User: The target is 14 kDa phosphohistidine phosphatase: MAGAALSRVPVVQIDGDGVFKYVLLRVRGAGAPHKDVVRGHGWAEYHADLFERTAEELARHGLNCECLGGGRLAHRPEERKIHVYGYSVGFGRADHAVTTEKLKAEYPDYEITWADEGY

The starting design is a 91-residue minibinder: SLLEELARLIKEMAERVAREYRAVGAPEDDWREIEHWARAVRPSSRASLRRYYRRVKTAFRFALELSGGVRGGSAREIERYAARIEALLAQ

Predicted structure:
């Protein structure tokens, strides 16, 4: 039950264009191994907005999540580029290398780079 | 009550951390987010208050990074808030 719900959680959900905040979240069901996911959207005024929206959605399916940190994504689809950088003041800096590997799986033809610096 | 005192202390700590972010020239987004937390803190539960405190403590650590690790009078005041909050959470 919880394992099936967890398997349906998308690994990456980000806006298709722009510069926006992102969070790396760890999703858990009852007793099942976790799944780490990337969420990034321009509608988020704060990193907590991404976390809280996702937590509410997941709770409807019996899933919990923890924020592992955040940053920003610069998604430039015309150039097929994504840059992962920055941090969240409240959740800390996400491991951008982890985020980058997940993005590469979703965007195999993209040039994806990361840095710890930046806002 | 204990929850009300914790909520008050966490709110006051968050306000001071936001001022530190402004003082070191951090982006407006960052210190406004911390101010948002300060407004949202409620004496709801120890678990909820512990989560808010962890966010504020993390933000304080980053404020020190942005200042190059320099501890001034404001930083010492924030540390006193943290010590009091931790003592109450340990009860």
């Amino acid at each position: 039950m919880a394992g099936a719900a967890l398997s349906r959680v998308p690994v990456v959900q980000i806006d298709g264009d722009g510069v926006f905040k992102y969070v790396l979240l760890r999703v858990r069901g009852a007793g099942a191994p976790h799944k780490d996911v990337v969420r990034g959207h321009g509608w988020a005024e704060y990193h907590a907005d991404l976390f809280e929206r996702t937590a509410e959605e997941l709770a409807r399916h019996g899933l919990n999540c923890e924020c592992l940190g955040g940053g920003r994504l610069a998604h430039r689809p015309e150039e097929r580029k994504i840059h992962v950088y920055g941090y969240s003041v409240g959740f800390g800096r996400a491991d951008h290398a982890v985020t980058t590997e997940k993005l590469k799986a979703e965007y195999p033809d993209y040039e994806i780079t990361w840095a710890d610096e930046g806002y | 009550s204990l929850l009300e005192e914790l909520a008050r202390l966490i709110k006051e700590m968050a306000e001071r951390v936001a001022r530190e972010y402004r003082a070191v020239g951090a982006p407006e987004d960052d210190w406004r987010e911390i101010e948002h937390w300060a407004r949202a803190v409620r004496p709801s539960s120890r678990a909820s208050l512990r989560r808010y405190y962890r966010r504020v403590k993390t933000a304080f650590r980053f404020a020190l990074e942005l200042s190059g690790g320099v501890r001034g009078g404001s930083a010492r005041e924030i540390e006193r808030y943290a010590a009091r909050i931790e003592a109450l959470l340990a009860q």

What does the site look like?

Advisor: The target offers a helical patch (His47, Ala48, Asp49, Phe51, Glu52), a loop from Tyr87 to Gly92, two other loop tyrosines (Tyr46, Tyr119), and Lys21 and Arg72 on strands. All structures and outcomes here are computed, not measured. The starting design has no reliable pose and serves as the first incumbent, meaning the best design so far.

User: Would Glu33Gln + His36Tyr bind better or worse than the incumbent?

Advisor: Worse, by prediction. These helix 2 changes remove a charge and enlarge a ring, but without a reliable pose, contacts cannot explain the decline.

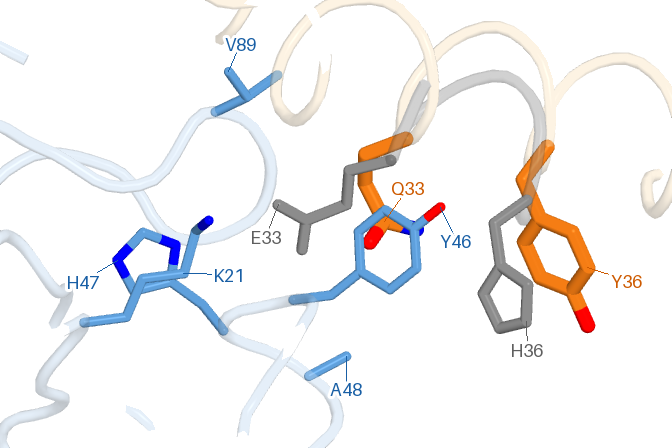
Glu33Gln + His36Tyr, with old side chains gray, new ones orange, and target Lys21, Tyr46, His47, Ala48 and Val89 blue. These views use one predicted model apiece and draw its polar contacts as dashes; the text goes by what most predictions agree on, which may be fewer bonds.

User: If I drop His36Phe, do I miss a better binder?

Advisor: No, predicted binding declines. A nonpolar ring at this helix 2 position leaves the pose unresolved.

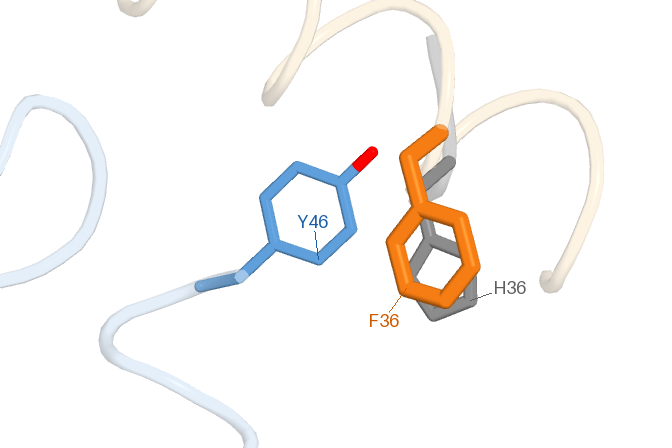
His36Phe with target Tyr46.

User: Is Thr58Ile + Phe62His worth synthesizing for tighter binding?

Advisor: Probably not; computed binding looks unchanged. Helix 3 loses a hydroxyl and gains a more polar ring, still without a clear placement.

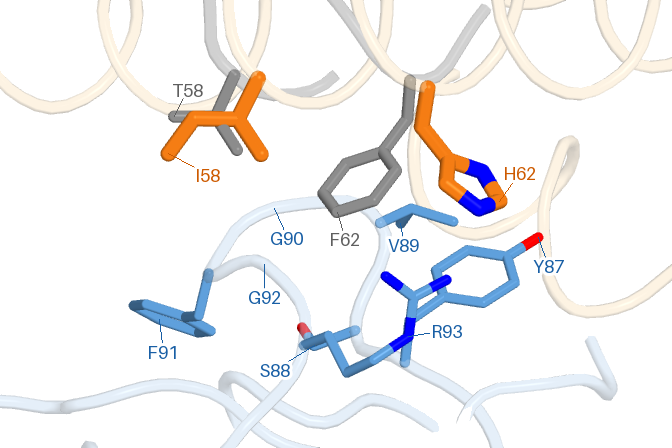
Thr58Ile + Phe62His with target Tyr87 through Arg93.

User: My colleague thinks Asp29Leu binds more poorly. Is that so?

Advisor: The prediction agrees. Helix 2 trades a carboxylate for a hydrophobic group, though neither design has dependable contacts to compare.

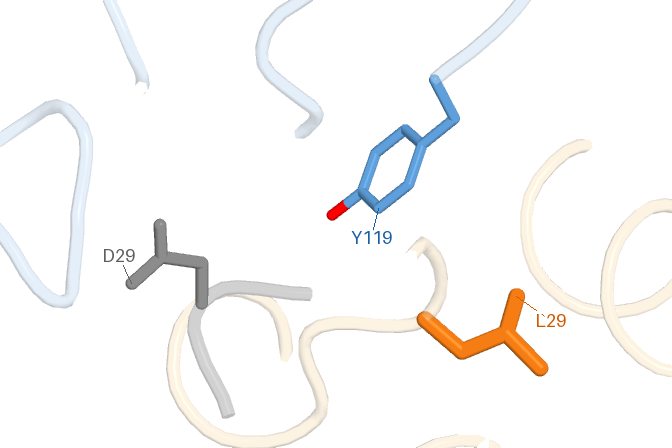
Asp29Leu with target Tyr119, the old binder laid onto the new pose.

User: Does Arg55Pro + Glu65Arg bind more tightly?

Advisor: No, modelled binding is weaker. Proline may disturb helix 3, but the pose is uncertain and either change could be responsible.

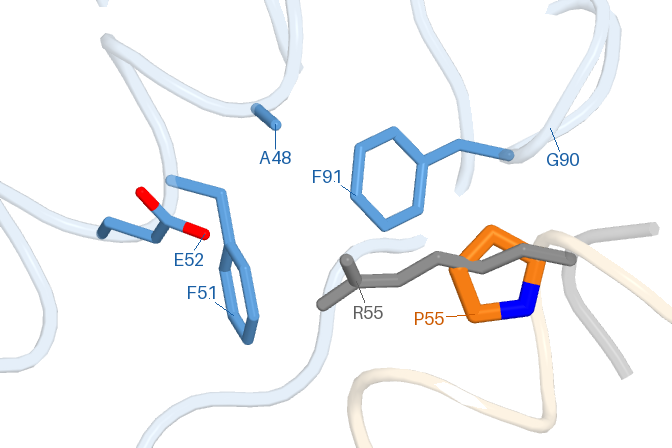
Arg55Pro with target Ala48, Phe51, Glu52, Gly90 and Phe91.

User: Would Asp29Leu + Leu66Ile bind better or worse?

Advisor: It is predicted to bind worse, like Asp29Leu alone. Adding a beta-branched residue in helix 3 does not settle the pose.

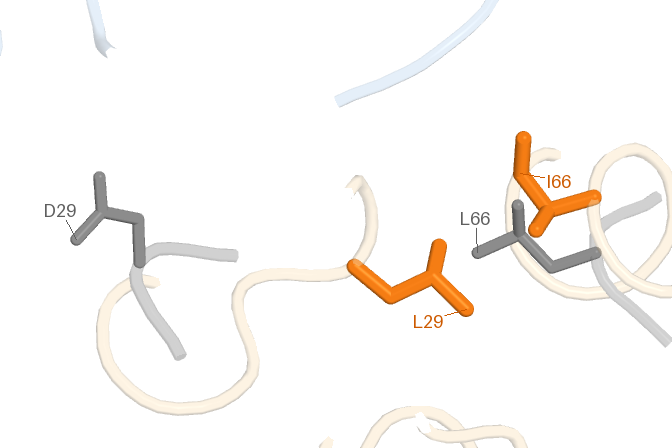
Asp29Leu + Leu66Ile, the old binder laid onto the new pose.

User: Would skipping Glu33Gln alone cost me a better binder?

Advisor: No, expected binding falls. The charge on helix 2 may matter, though no trustworthy pose shows how. The starting design remains the incumbent.

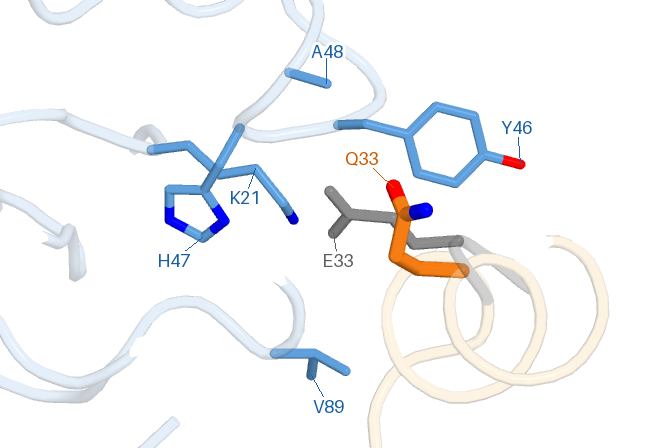
Glu33Gln with target Lys21, Tyr46, His47, Ala48 and Val89.

User: Is Ala40Ile + Arg51Trp worth making?

Advisor: Likely yes; predicted binding improves, and this mutant becomes the incumbent. A defined pose appears, with binder Trp51 in helix 3 against target Phe91, while binder Ile40 in helix 2 makes no lasting contact. Aromatic packing is a plausible reason, but neither change is tested alone.

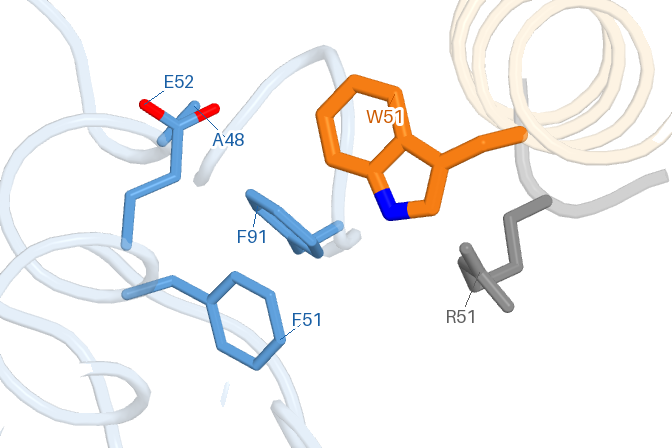
Arg51Trp with target Ala48, Phe51, Glu52 and Phe91.

User: My colleague expects Arg55Phe to weaken binding. Do you?

Advisor: Yes, predicted binding is far worse. Binder Arg55 in helix 3 lies against target Gly90 and Phe91 and hydrogen-bonds to the Gly90 backbone. Phenylalanine cannot make that bond, and the pose becomes uncertain, suggesting that this incumbent relies on it.

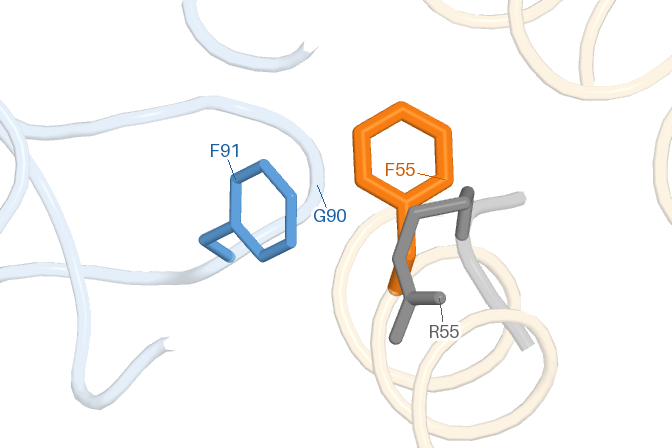
Arg55Phe with target Gly90 and Phe91.

User: Does His36Gln bind more tightly than the incumbent?

Advisor: No, computed binding is weaker. Binder His36 rests on target Tyr46, and with glutamine the pose is no longer reliable. Since phenylalanine also fares poorly in the starting design, histidine's combination of ring and polarity may be what suits this spot.

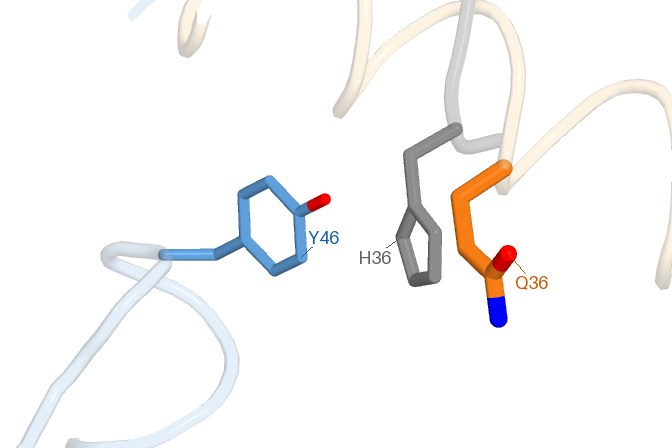
His36Gln with target Tyr46.

User: Would Tyr21Leu + Arg55Phe bind better or worse?

Advisor: Better, by prediction, and both changes carry forward. Binder Leu21 in helix 1 touches target Val89, as the tyrosine does. Binder Phe55 keeps the packing on target Gly90 and Phe91 without the hydrogen bond. Binder Trp37 shifts from target Val89 and Gly90 to Ala48, and binder Phe62 reaches Val89. Since Arg55Phe alone does so badly, the smaller Leu21 may permit a repacking that accommodates the ring.

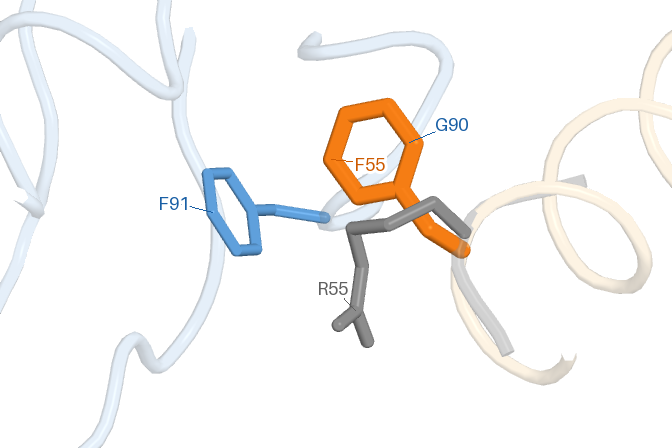
Arg55Phe with target Gly90 and Phe91.

User: Would I miss a better binder by dropping His36Tyr + Ala59Phe?

Advisor: No, modelled binding falls sharply. In the incumbent, His36 touches target Tyr46, and Ala59 in helix 3 shares a backbone-to-backbone hydrogen bond with target Val89. The mutant has no dependable pose. A bulky ring may prevent that close approach, although Tyr36 could also be at fault.

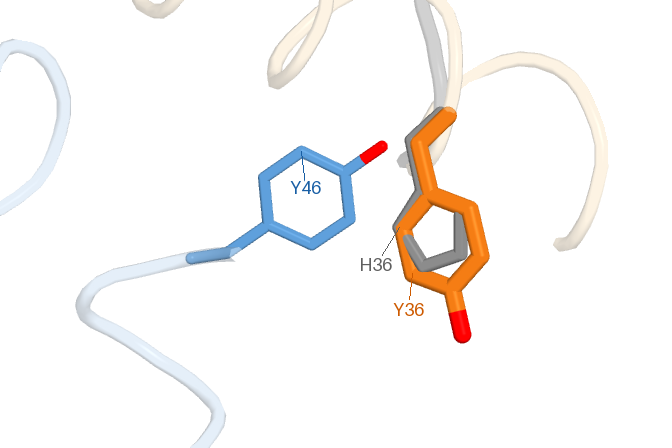
His36Tyr with target Tyr46, the mutant laid onto the earlier design's pose.

User: Is Tyr52Lys worth synthesizing?

Advisor: Likely yes; predicted binding is far better, making it the incumbent. Neither residue at this helix 3 position contacts the target steadily in this comparison. Elsewhere, binder Glu33 gains a hydrogen bond to the target His47 backbone, binder Trp51 meets target Glu52, and binder Phe55 meets target Ala48. Removing the ring may allow closer seating, and a positive charge may suit the acidic helical patch.

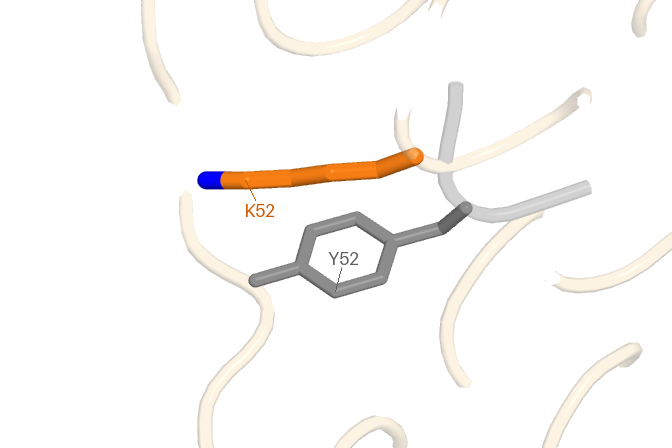
Tyr52Lys on the binder.

User: Is my colleague right that Phe55His binds more poorly?

Advisor: Yes, far more poorly in the prediction. Histidine keeps target Gly90 and Phe91 but loses Ala48. Binder Glu33 also loses its hydrogen bond to the Ala48 backbone, while gaining contact with target Val89. The smaller, more polar ring probably bridges this nonpolar surface less well.

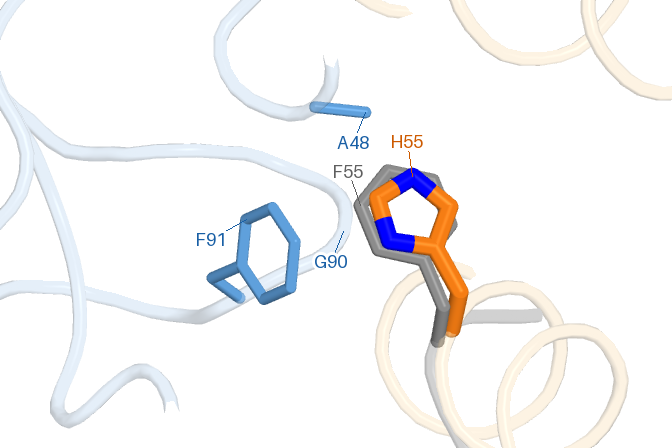
Phe55His with target Ala48, Gly90 and Phe91.

User: Does Ile34Met bind more tightly?

Advisor: No, expected binding is weaker. Binder Ile34 in helix 2 sits against target Val89, a contact methionine does not hold. A compact, branched side chain seems to fit better than a flexible one.

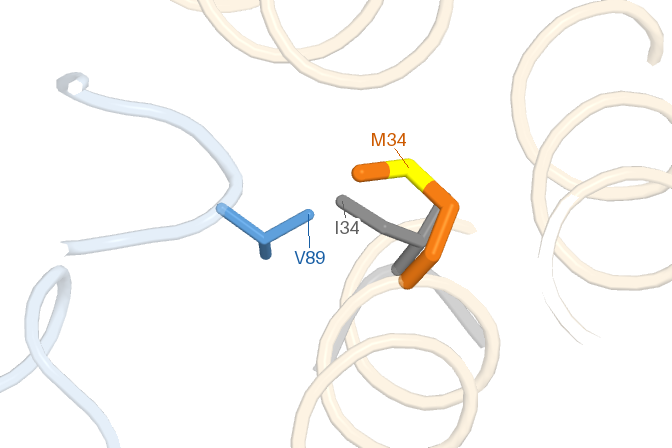
Ile34Met with target Val89.

User: Would Trp37Met bind better or worse?

Advisor: Far better, as computed, and it becomes the incumbent. Binder Trp37 in helix 2 presses on target Ala48 and Glu52, whereas methionine only grazes Ala48. Binder Glu33 gains a salt bridge with target Lys21 and packing against His47 and Val89, although binder Asp29 loses contact with target Tyr119. Less bulk may let Glu33 settle further into the site.

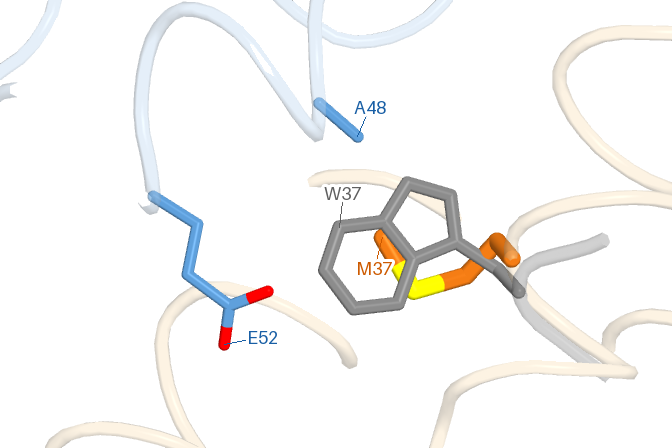
Trp37Met with target Ala48 and Glu52.

User: If I leave out Arg61Glu + Phe62His, do I miss a better binder?

Advisor: No, predicted binding is about the same, so the incumbent stays. In helix 3, position 61 has no persistent target contact with either charge, and His62 lies against target Tyr87 and Val89 just as phenylalanine does.

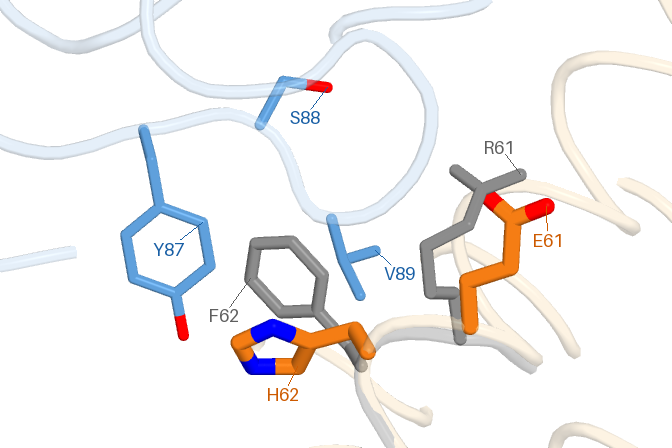
Arg61Glu + Phe62His with target Tyr87, Ser88 and Val89.

User: Which design is best overall?

Advisor: The one carrying Tyr21Leu + Trp37Met + Ala40Ile + Arg51Trp + Tyr52Lys + Arg55Phe, which has a confidently modelled interface and is predicted to bind far better than the start: SLLEELARLIKEMAERVARELRAVGAPEDDWREIEHMARIVRPSSRASLRWKYRFVKTAFRFALELSGGVRGGSAREIERYAARIEALLAQ

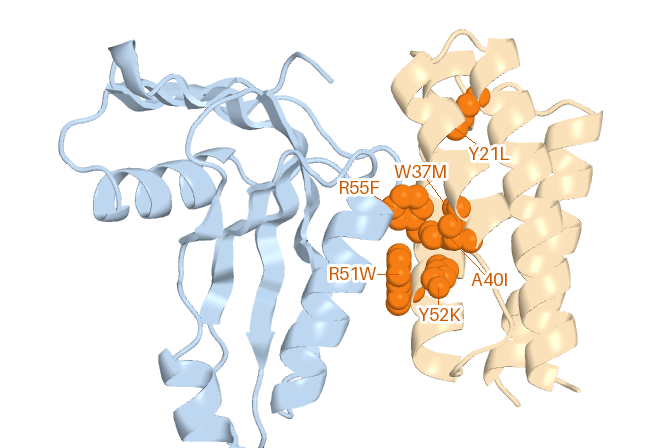
The final complex, with the target pale blue, the binder pale orange, and side chains that differ from the start as orange spheres.

User: What does this target want from a binder?

Advisor: The predictions favor nonpolar cover for the target's Tyr87 to Gly92 loop. Binder Leu21, Ile34, Ala59 and Phe62 surround target Val89, with Ala59 close enough for a backbone hydrogen bond. Aromatic Trp51 and Phe55 on the binder span target Phe91 and Ala48, though Phe55 is favored only alongside Leu21.

They also favor complementary polar groups. In the final model, binder Asp29 forms salt bridges with target Lys21 and Arg72, binder Glu33 with target Lys21, and binder Lys52 with target Glu52. Binder Asp30 hydrogen-bonds to target Tyr87, and binder His36 to target Asp49 while resting on Tyr46.

On the binder, the predictions argue against removing the acids at 29 and 33, replacing His36, or placing methionine at 34 or histidine at 55. Proline at 55 and bulk at 59 are suspect, though seen only in paired changes. Positions 61 and 62 appear tolerant, and at 37 a slender methionine is favored over tryptophan, even though it touches less of the target.